# Side-chain swaps in a nanobody against a LysR family regulator

An arginine stands out from one helix of the binding site, a positive charge near histidines, small hydrophobic residues and an acidic patch. The site belongs to a LysR family transcriptional regulator from Pseudomonas viridiflava, and the binder is a nanobody. Every structure and binding effect described here is computed, not measured.

Target sequence: MINHPQHKKYFAMRRLNLNHLHTFSLVIAHGSFSAAAERLHLTQPAVSLQVRQLEDQLNLRLIERVGKRLKPTSAGGALLQHISRTAAVVEDTLL

Starting nanobody: QVQLQESGGGLVQAGGSLRLSCAASEHSYVIFAMGWFRQAPGKEREFVAAIRWATGRTYYADSVKGRFTISRDNAKRTQYLQMSSLKPEDTAVYYCAARPPLYFGLSEEDYDYWGQGTQVTVSS

Structure prediction before any mutation:
Amino acid sequence: MINHPQHKKYFAMRRLNLNHLHTFSLVIAHGSFSAAAERLHLTQPAVSLQVRQLEDQLNLRLIERVGKRLKPTSAGGALLQHISRTAAVVEDTLL
Amino acid sequence: QVQLQESGGGLVQAGGSLRLSCAASEHSYVIFAMGWFRQAPGKEREFVAAIRWATGRTYYADSVKGRFTISRDNAKRTQYLQMSSLKPEDTAVYYCAARPPLYFGLSEEDYDYWGQGTQVTVSS
Repeated sequence: MINHPQHKKYFAMRRLNLNHLHTFSLVIAHGSFSAAAERLHLTQPAVSLQVRQLEDQLNLRLIERVGKRLKPTSAGGALLQHISRTAAVVEDTLL
Repeated sequence: QVQLQESGGGLVQAGGSLRLSCAASEHSYVIFAMGWFRQAPGKEREFVAAIRWATGRTYYADSVKGRFTISRDNAKRTQYLQMSSLKPEDTAVYYCAARPPLYFGLSEEDYDYWGQGTQVTVSS
């Protein structure tokens, strides 16, 4: 296997953390890290770290500040759509 | 942040029909499901119906199955509750609610966004 920077990033991404995806979705849904932290019963630094770890793992920015609001980037918006589709498949299995 | 606005409540005779509407703000990618809860005087708030936003899959409380129909219009970011064959027992404040992605429960605790409520009164 060739050691290529893109190949290393692929291996690092093969185990996505569902908790980090959930935290990201809640930060966007509630519009703040502190509100998401309250919902998750976590500290704000913990929520911030989880989102940063997700962004580092994907090598993508997922959240941007537009004025006083938190908004998803275009990559963040695409990820939210995929999260929603995956959640629907899981829920269909459970119900 | 998601904001919800209900409309369509009112007074109706038993056996009659009403259609409730609930419009959501433009951040629809943060809504996984929408639904209706109701609270009669002196009672706990109870689940009525829900619809998964992307697929349109519906869920109903046993007490309203066959009488109520939930639907949505994705383009308008609006859900509707068509209530038919109304009974005095359906009298309550009806609340629109929305559930973010990755919540998998169907109980009240899984809904983070709530409207102000609209009164439905069914006279005998």

Numbering runs sequentially along each chain, without an antibody scheme. Each design adds a swap to the best design so far.

## Arg57 to Asn

Binder Arg57, in CDR2, forms a salt bridge with target Asp92. With Asn here, the predicted association seems to deteriorate. No reliable pose emerges, but a short, neutral amide probably cannot replace the charge pairing. Arg57 stays.

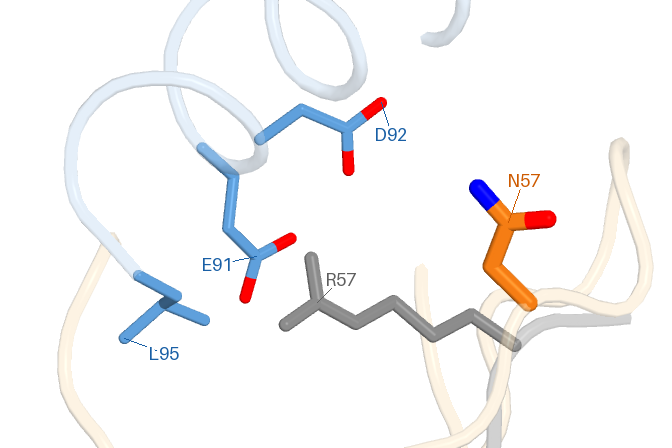
Arg57 to Asn near target Glu91, Asp92 and Leu95, with the old side chain gray, the new one orange and target residues blue. Only one of the repeated predictions is pictured each time, with dashes for its possible hydrogen bonds; the description keeps to bonds found in a majority of the models.

## Tyr29 to Asn

In CDR1, Tyr29 rests against target Pro72 and Leu80. The design carrying Asn underperforms the best design so far in predicted binding. Its placement is uncertain, though a small polar group is likely a poor cover for these nonpolar residues. Tyr29 stays.

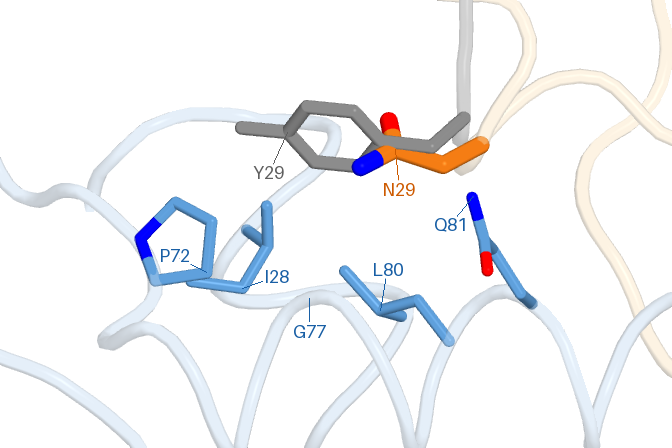
Tyr29 to Asn beside target Ile28, Pro72 and Leu80.

## Tyr113 to Arg

Tyr113, in CDR3, lies against target Ala29 and His30 and hydrogen bonds to the Ala29 backbone. Arg here is expected to lower affinity. The complex cannot be modelled with confidence; a flexible, charged chain may fit this surface less well than a flat ring. The swap is dropped.

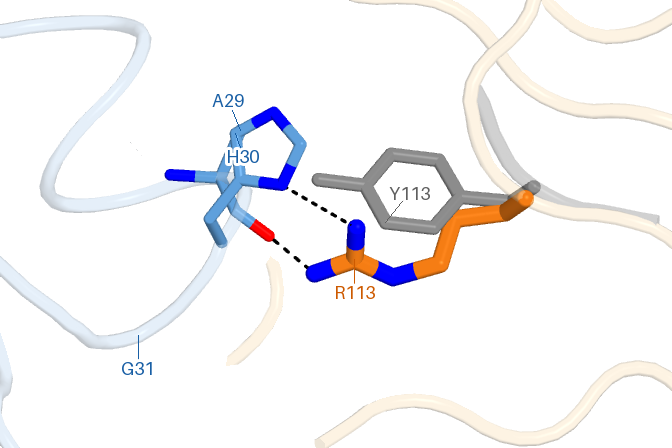
Tyr113 to Arg near target Ala29, His30 and Gly31.

## Phe32 to Leu

Phe32 of CDR1 covers target Ala87, Ala88 and Glu91. The Leu variant is computed to bind worse than the best design so far. It yields no dependable pose. Alanines leave a helix face open to a broad ring, which Leu may cover less fully. Phe32 stays.

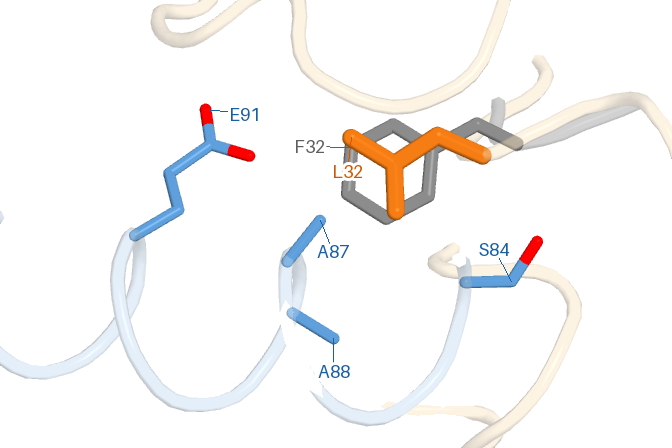
Phe32 to Leu beside target Ala87, Ala88 and Glu91.

## Tyr103 to His

Tyr103, in CDR3, contacts target His22, Leu26 and Arg39 and hydrogen bonds to that arginine. There is reason to expect that His makes binding stronger.

The smaller ring no longer packs against Arg39, but keeps the hydrogen bond, adds one to His22 and still touches His22 and Leu26. Elsewhere, binder Arg52 gains a hydrogen bond to the target's Ala88 backbone. An imidazole can both donate and accept hydrogen bonds, which may suit this partly polar spot. His103 is carried forward.

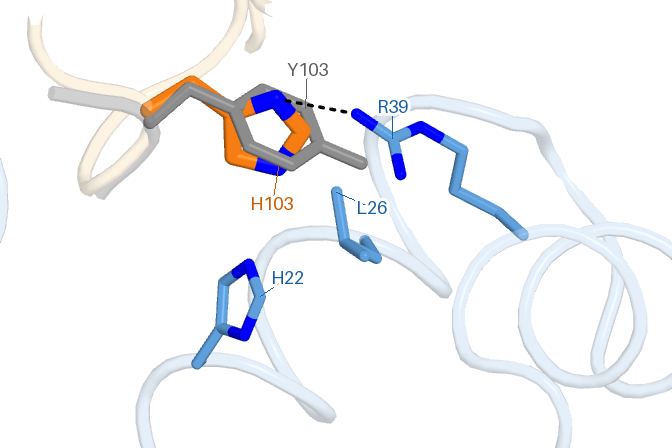
Tyr103 to His among target His22, Leu26 and Arg39.

## Arg52 to Asn

Arg52, in CDR2, forms salt bridges with target Glu91 and Asp92, touches Ala88 and hydrogen bonds to its backbone. Versus the best design so far, the Asn variant is predicted to bind worse. Its pose is unresolved, but as at position 57, the acidic patch probably favors a long, positive side chain. Arg52 stays.

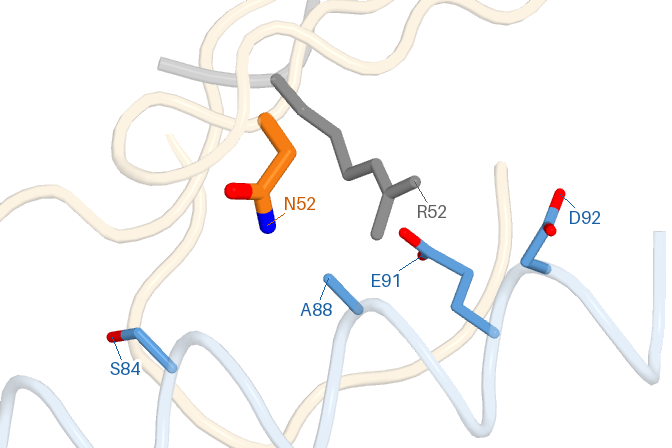
Arg52 to Asn near target Ala88, Glu91 and Asp92.

## Asp112 to Ser

Asp112 of CDR3 sits against target His30 and Arg39, with a hydrogen bond to the first and a salt bridge to the second. With Ser, the modelled association seems to deteriorate sharply. No trustworthy structure results. Ser has neither the charge nor the reach of Asp, so both interactions are probably at risk. The swap is discarded.

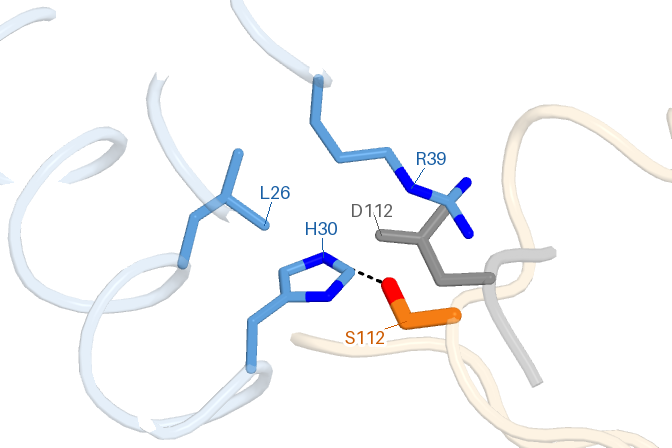
Asp112 to Ser beside target Leu26, His30 and Arg39.

## Leu102 to Gly

Leu102, in CDR3, nestles among target Leu18, His22, Ile83 and Ala87. The design with Gly falls behind the best design so far in predicted binding. Its docking is uncertain. Removing the side chain presumably empties a largely hydrophobic pocket and loosens the loop. Leu102 stays.

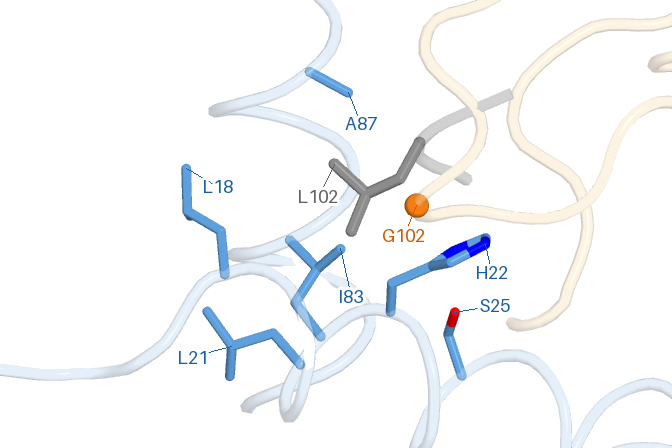
Leu102 to Gly among target Leu18, His22, Ile83 and Ala87.

## Phe32 to Tyr

In the best design so far, Phe32 touches target Ser84, Ala87, Ala88 and Glu91. Tyr here is expected to lower affinity.

Tyr keeps the other contacts but trades packing on Ala88 for a hydrogen bond to its backbone, while binder Arg52 loses its own bond to that backbone. The hydroxyl may simply displace an existing partner. Together with the Leu result, this suggests a preference for a plain aromatic ring, and Phe32 remains.

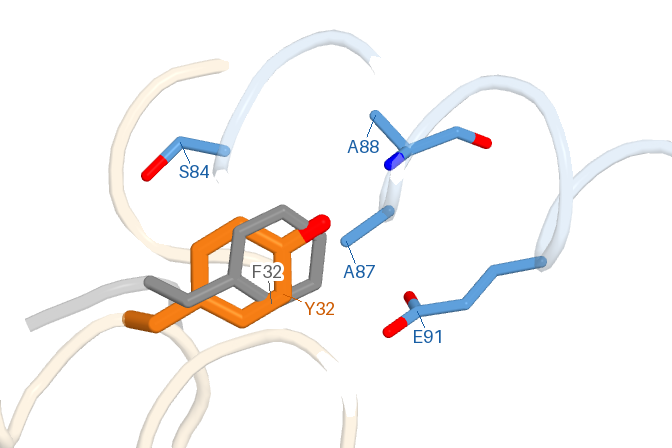
Phe32 to Tyr beside target Ser84, Ala87, Ala88 and Glu91.

## Phe104 to Tyr

Phe104 of CDR3 lies along target Ala87, Val90, Glu91 and Leu94. The Tyr variant's predicted binding is judged worse than that of the best design so far.

The ring touches the same residues, and binder Arg52 again loses its hydrogen bond to the Ala88 backbone. The new hydroxyl finds no target partner, so it may cost desolvation on a mostly nonpolar surface for no return. Phe104 stays.

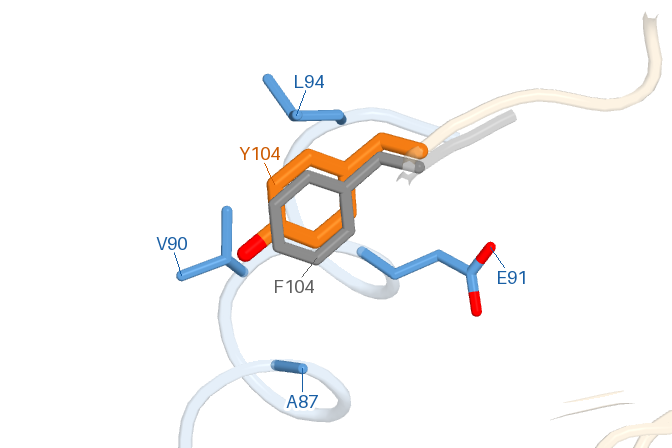
Phe104 to Tyr against target Ala87, Val90, Glu91 and Leu94.

## Asp112 to Asn

This swap keeps roughly the shape of Asp112, the partner of target His30 and Arg39, but removes its charge. There is reason to expect that Asn makes binding weaker. Again no pose is convincing. The predicted loss is smaller than with Ser, which suggests that shape helps but the negative charge is still needed. Asp112 stays.

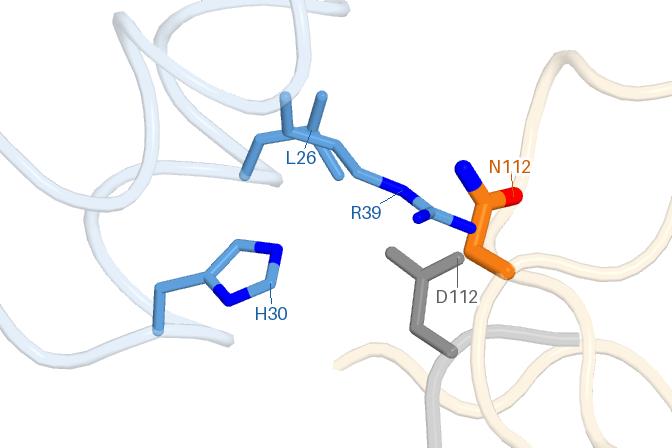
Asp112 to Asn near target Leu26, His30 and Arg39.

## Pro100 to Ser

Pro100, in CDR3, touches target Leu26. Versus the best design so far, the Ser variant is predicted to bind far worse. The model offers no settled arrangement. So small a contact hardly explains the drop; proline's rigidity may also hold the loop in shape for the residues that follow. Pro100 stays.

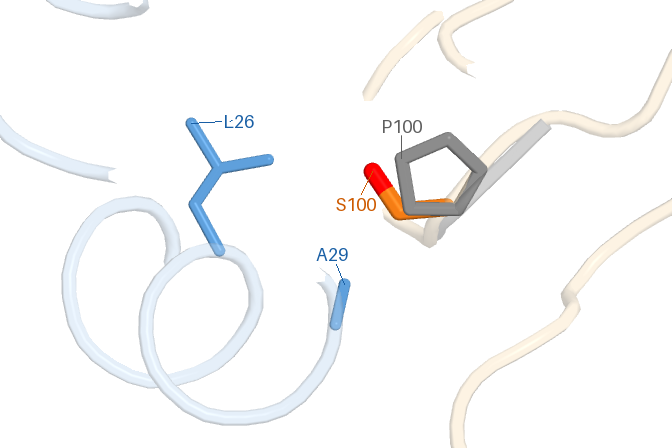
Pro100 to Ser near target Leu26 and Ala29.

## Tyr113 to Trp

Tyr113 now rests on target Ala29 and hydrogen bonds to its backbone. With Trp, the computed association seems to improve.

The hydrogen bond disappears, but the larger ring covers both Ala29 and His30. Considering Arg as well, broad aromatic packing appears to matter more here than hydrogen bonding. Trp113 is carried forward.

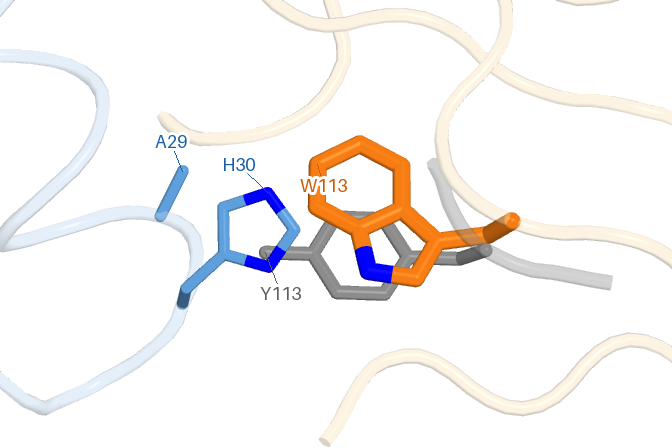
Tyr113 to Trp against target Ala29 and His30.

## Asp110 to Ser

Asp110 of CDR3 only grazes target Arg39. The design carrying Ser outperforms the best design so far in predicted binding.

Ser110 makes no lasting target contact, while binder Gly105 gains a backbone hydrogen bond to target Glu91. The effect is probably indirect: removing a charge close to binder Glu109 and Asp112 may let the loop settle differently. Ser110 is carried forward.

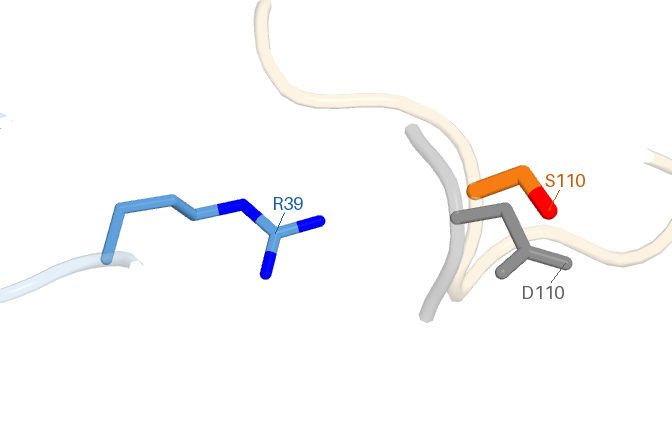
Asp110 to Ser near target Arg39.

## Gly105 to Ser

Gly105, in CDR3, hydrogen bonds through its backbone to target Glu91. Ser here is expected to lower affinity greatly.

Ser105 has no persistent contact with the target. Binder Tyr59 gains a hydrogen bond to Glu91, binder Pro101 shifts from target Ser84 to Ile83, and binder His103 leaves target Leu26. Glycine may allow a backbone conformation that a side chain disturbs, unsettling the loop. Gly105 stays.

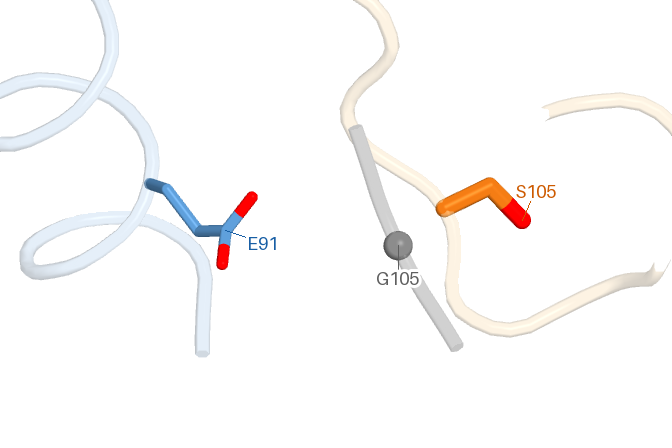
Gly105 to Ser near target Glu91.

## Ile31 to Tyr

Ile31, in CDR1, has no consistent contact with the target. The Tyr variant is computed to bind far worse than the best design so far.

Tyr31 reaches target Gly77 and Leu80, but the interface rearranges. Binder Phe32 moves from target Ala87 and Ala88 to Ala29, which binder Val30 no longer touches. Binder Arg52 and Thr55 pick up target Ala87 and Arg85, respectively. The bulky ring seems to win its contacts by pushing the nanobody into a poorer pose. Ile31 stays.

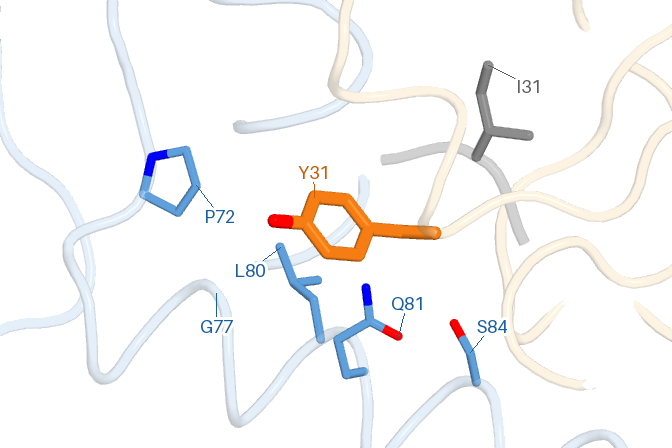
Ile31 to Tyr, with the old binder laid onto the new pose, near target Gly77, Leu80 and Ser84.

## The final design

The best design overall combines Tyr103 to His, Tyr113 to Trp and Asp110 to Ser. It is predicted to bind far better than the starting nanobody, with a confidently modelled interface.

Final sequence: QVQLQESGGGLVQAGGSLRLSCAASEHSYVIFAMGWFRQAPGKEREFVAAIRWATGRTYYADSVKGRFTISRDNAKRTQYLQMSSLKPEDTAVYYCAARPPLHFGLSEESYDWWGQGTQVTVSS

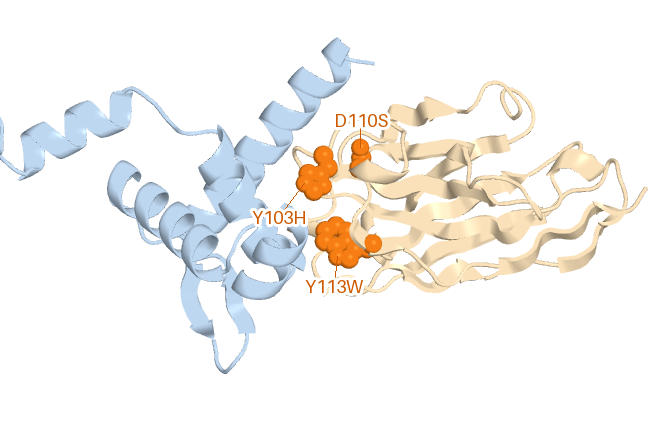
The whole final complex, with the target pale blue, the binder pale orange and the side chains that differ from the start as orange spheres.

## What this target wants from a binder

The predictions favor complementary charges: binder Asp112 against target Arg39 and His30, and binder Arg52 and Arg57 against the acidic patch of Glu91 and Asp92. Binder His103 suits the polar spot at target His22 and Arg39.

For packing, they favor binder Leu102 in the pocket by target Ile83, plain Phe rings at 32 and 104 along the helix bearing target Ala87, Tyr29 by target Pro72, and Trp113 over target Ala29 and His30. Within CDR3, they prefer Pro100, Gly105 and Ser110, probably for loop shape.

They argue against neutralizing those salt bridges, shrinking the packing residues, adding hydroxyls to either Phe, putting Arg at 113, or placing a bulky ring at 31.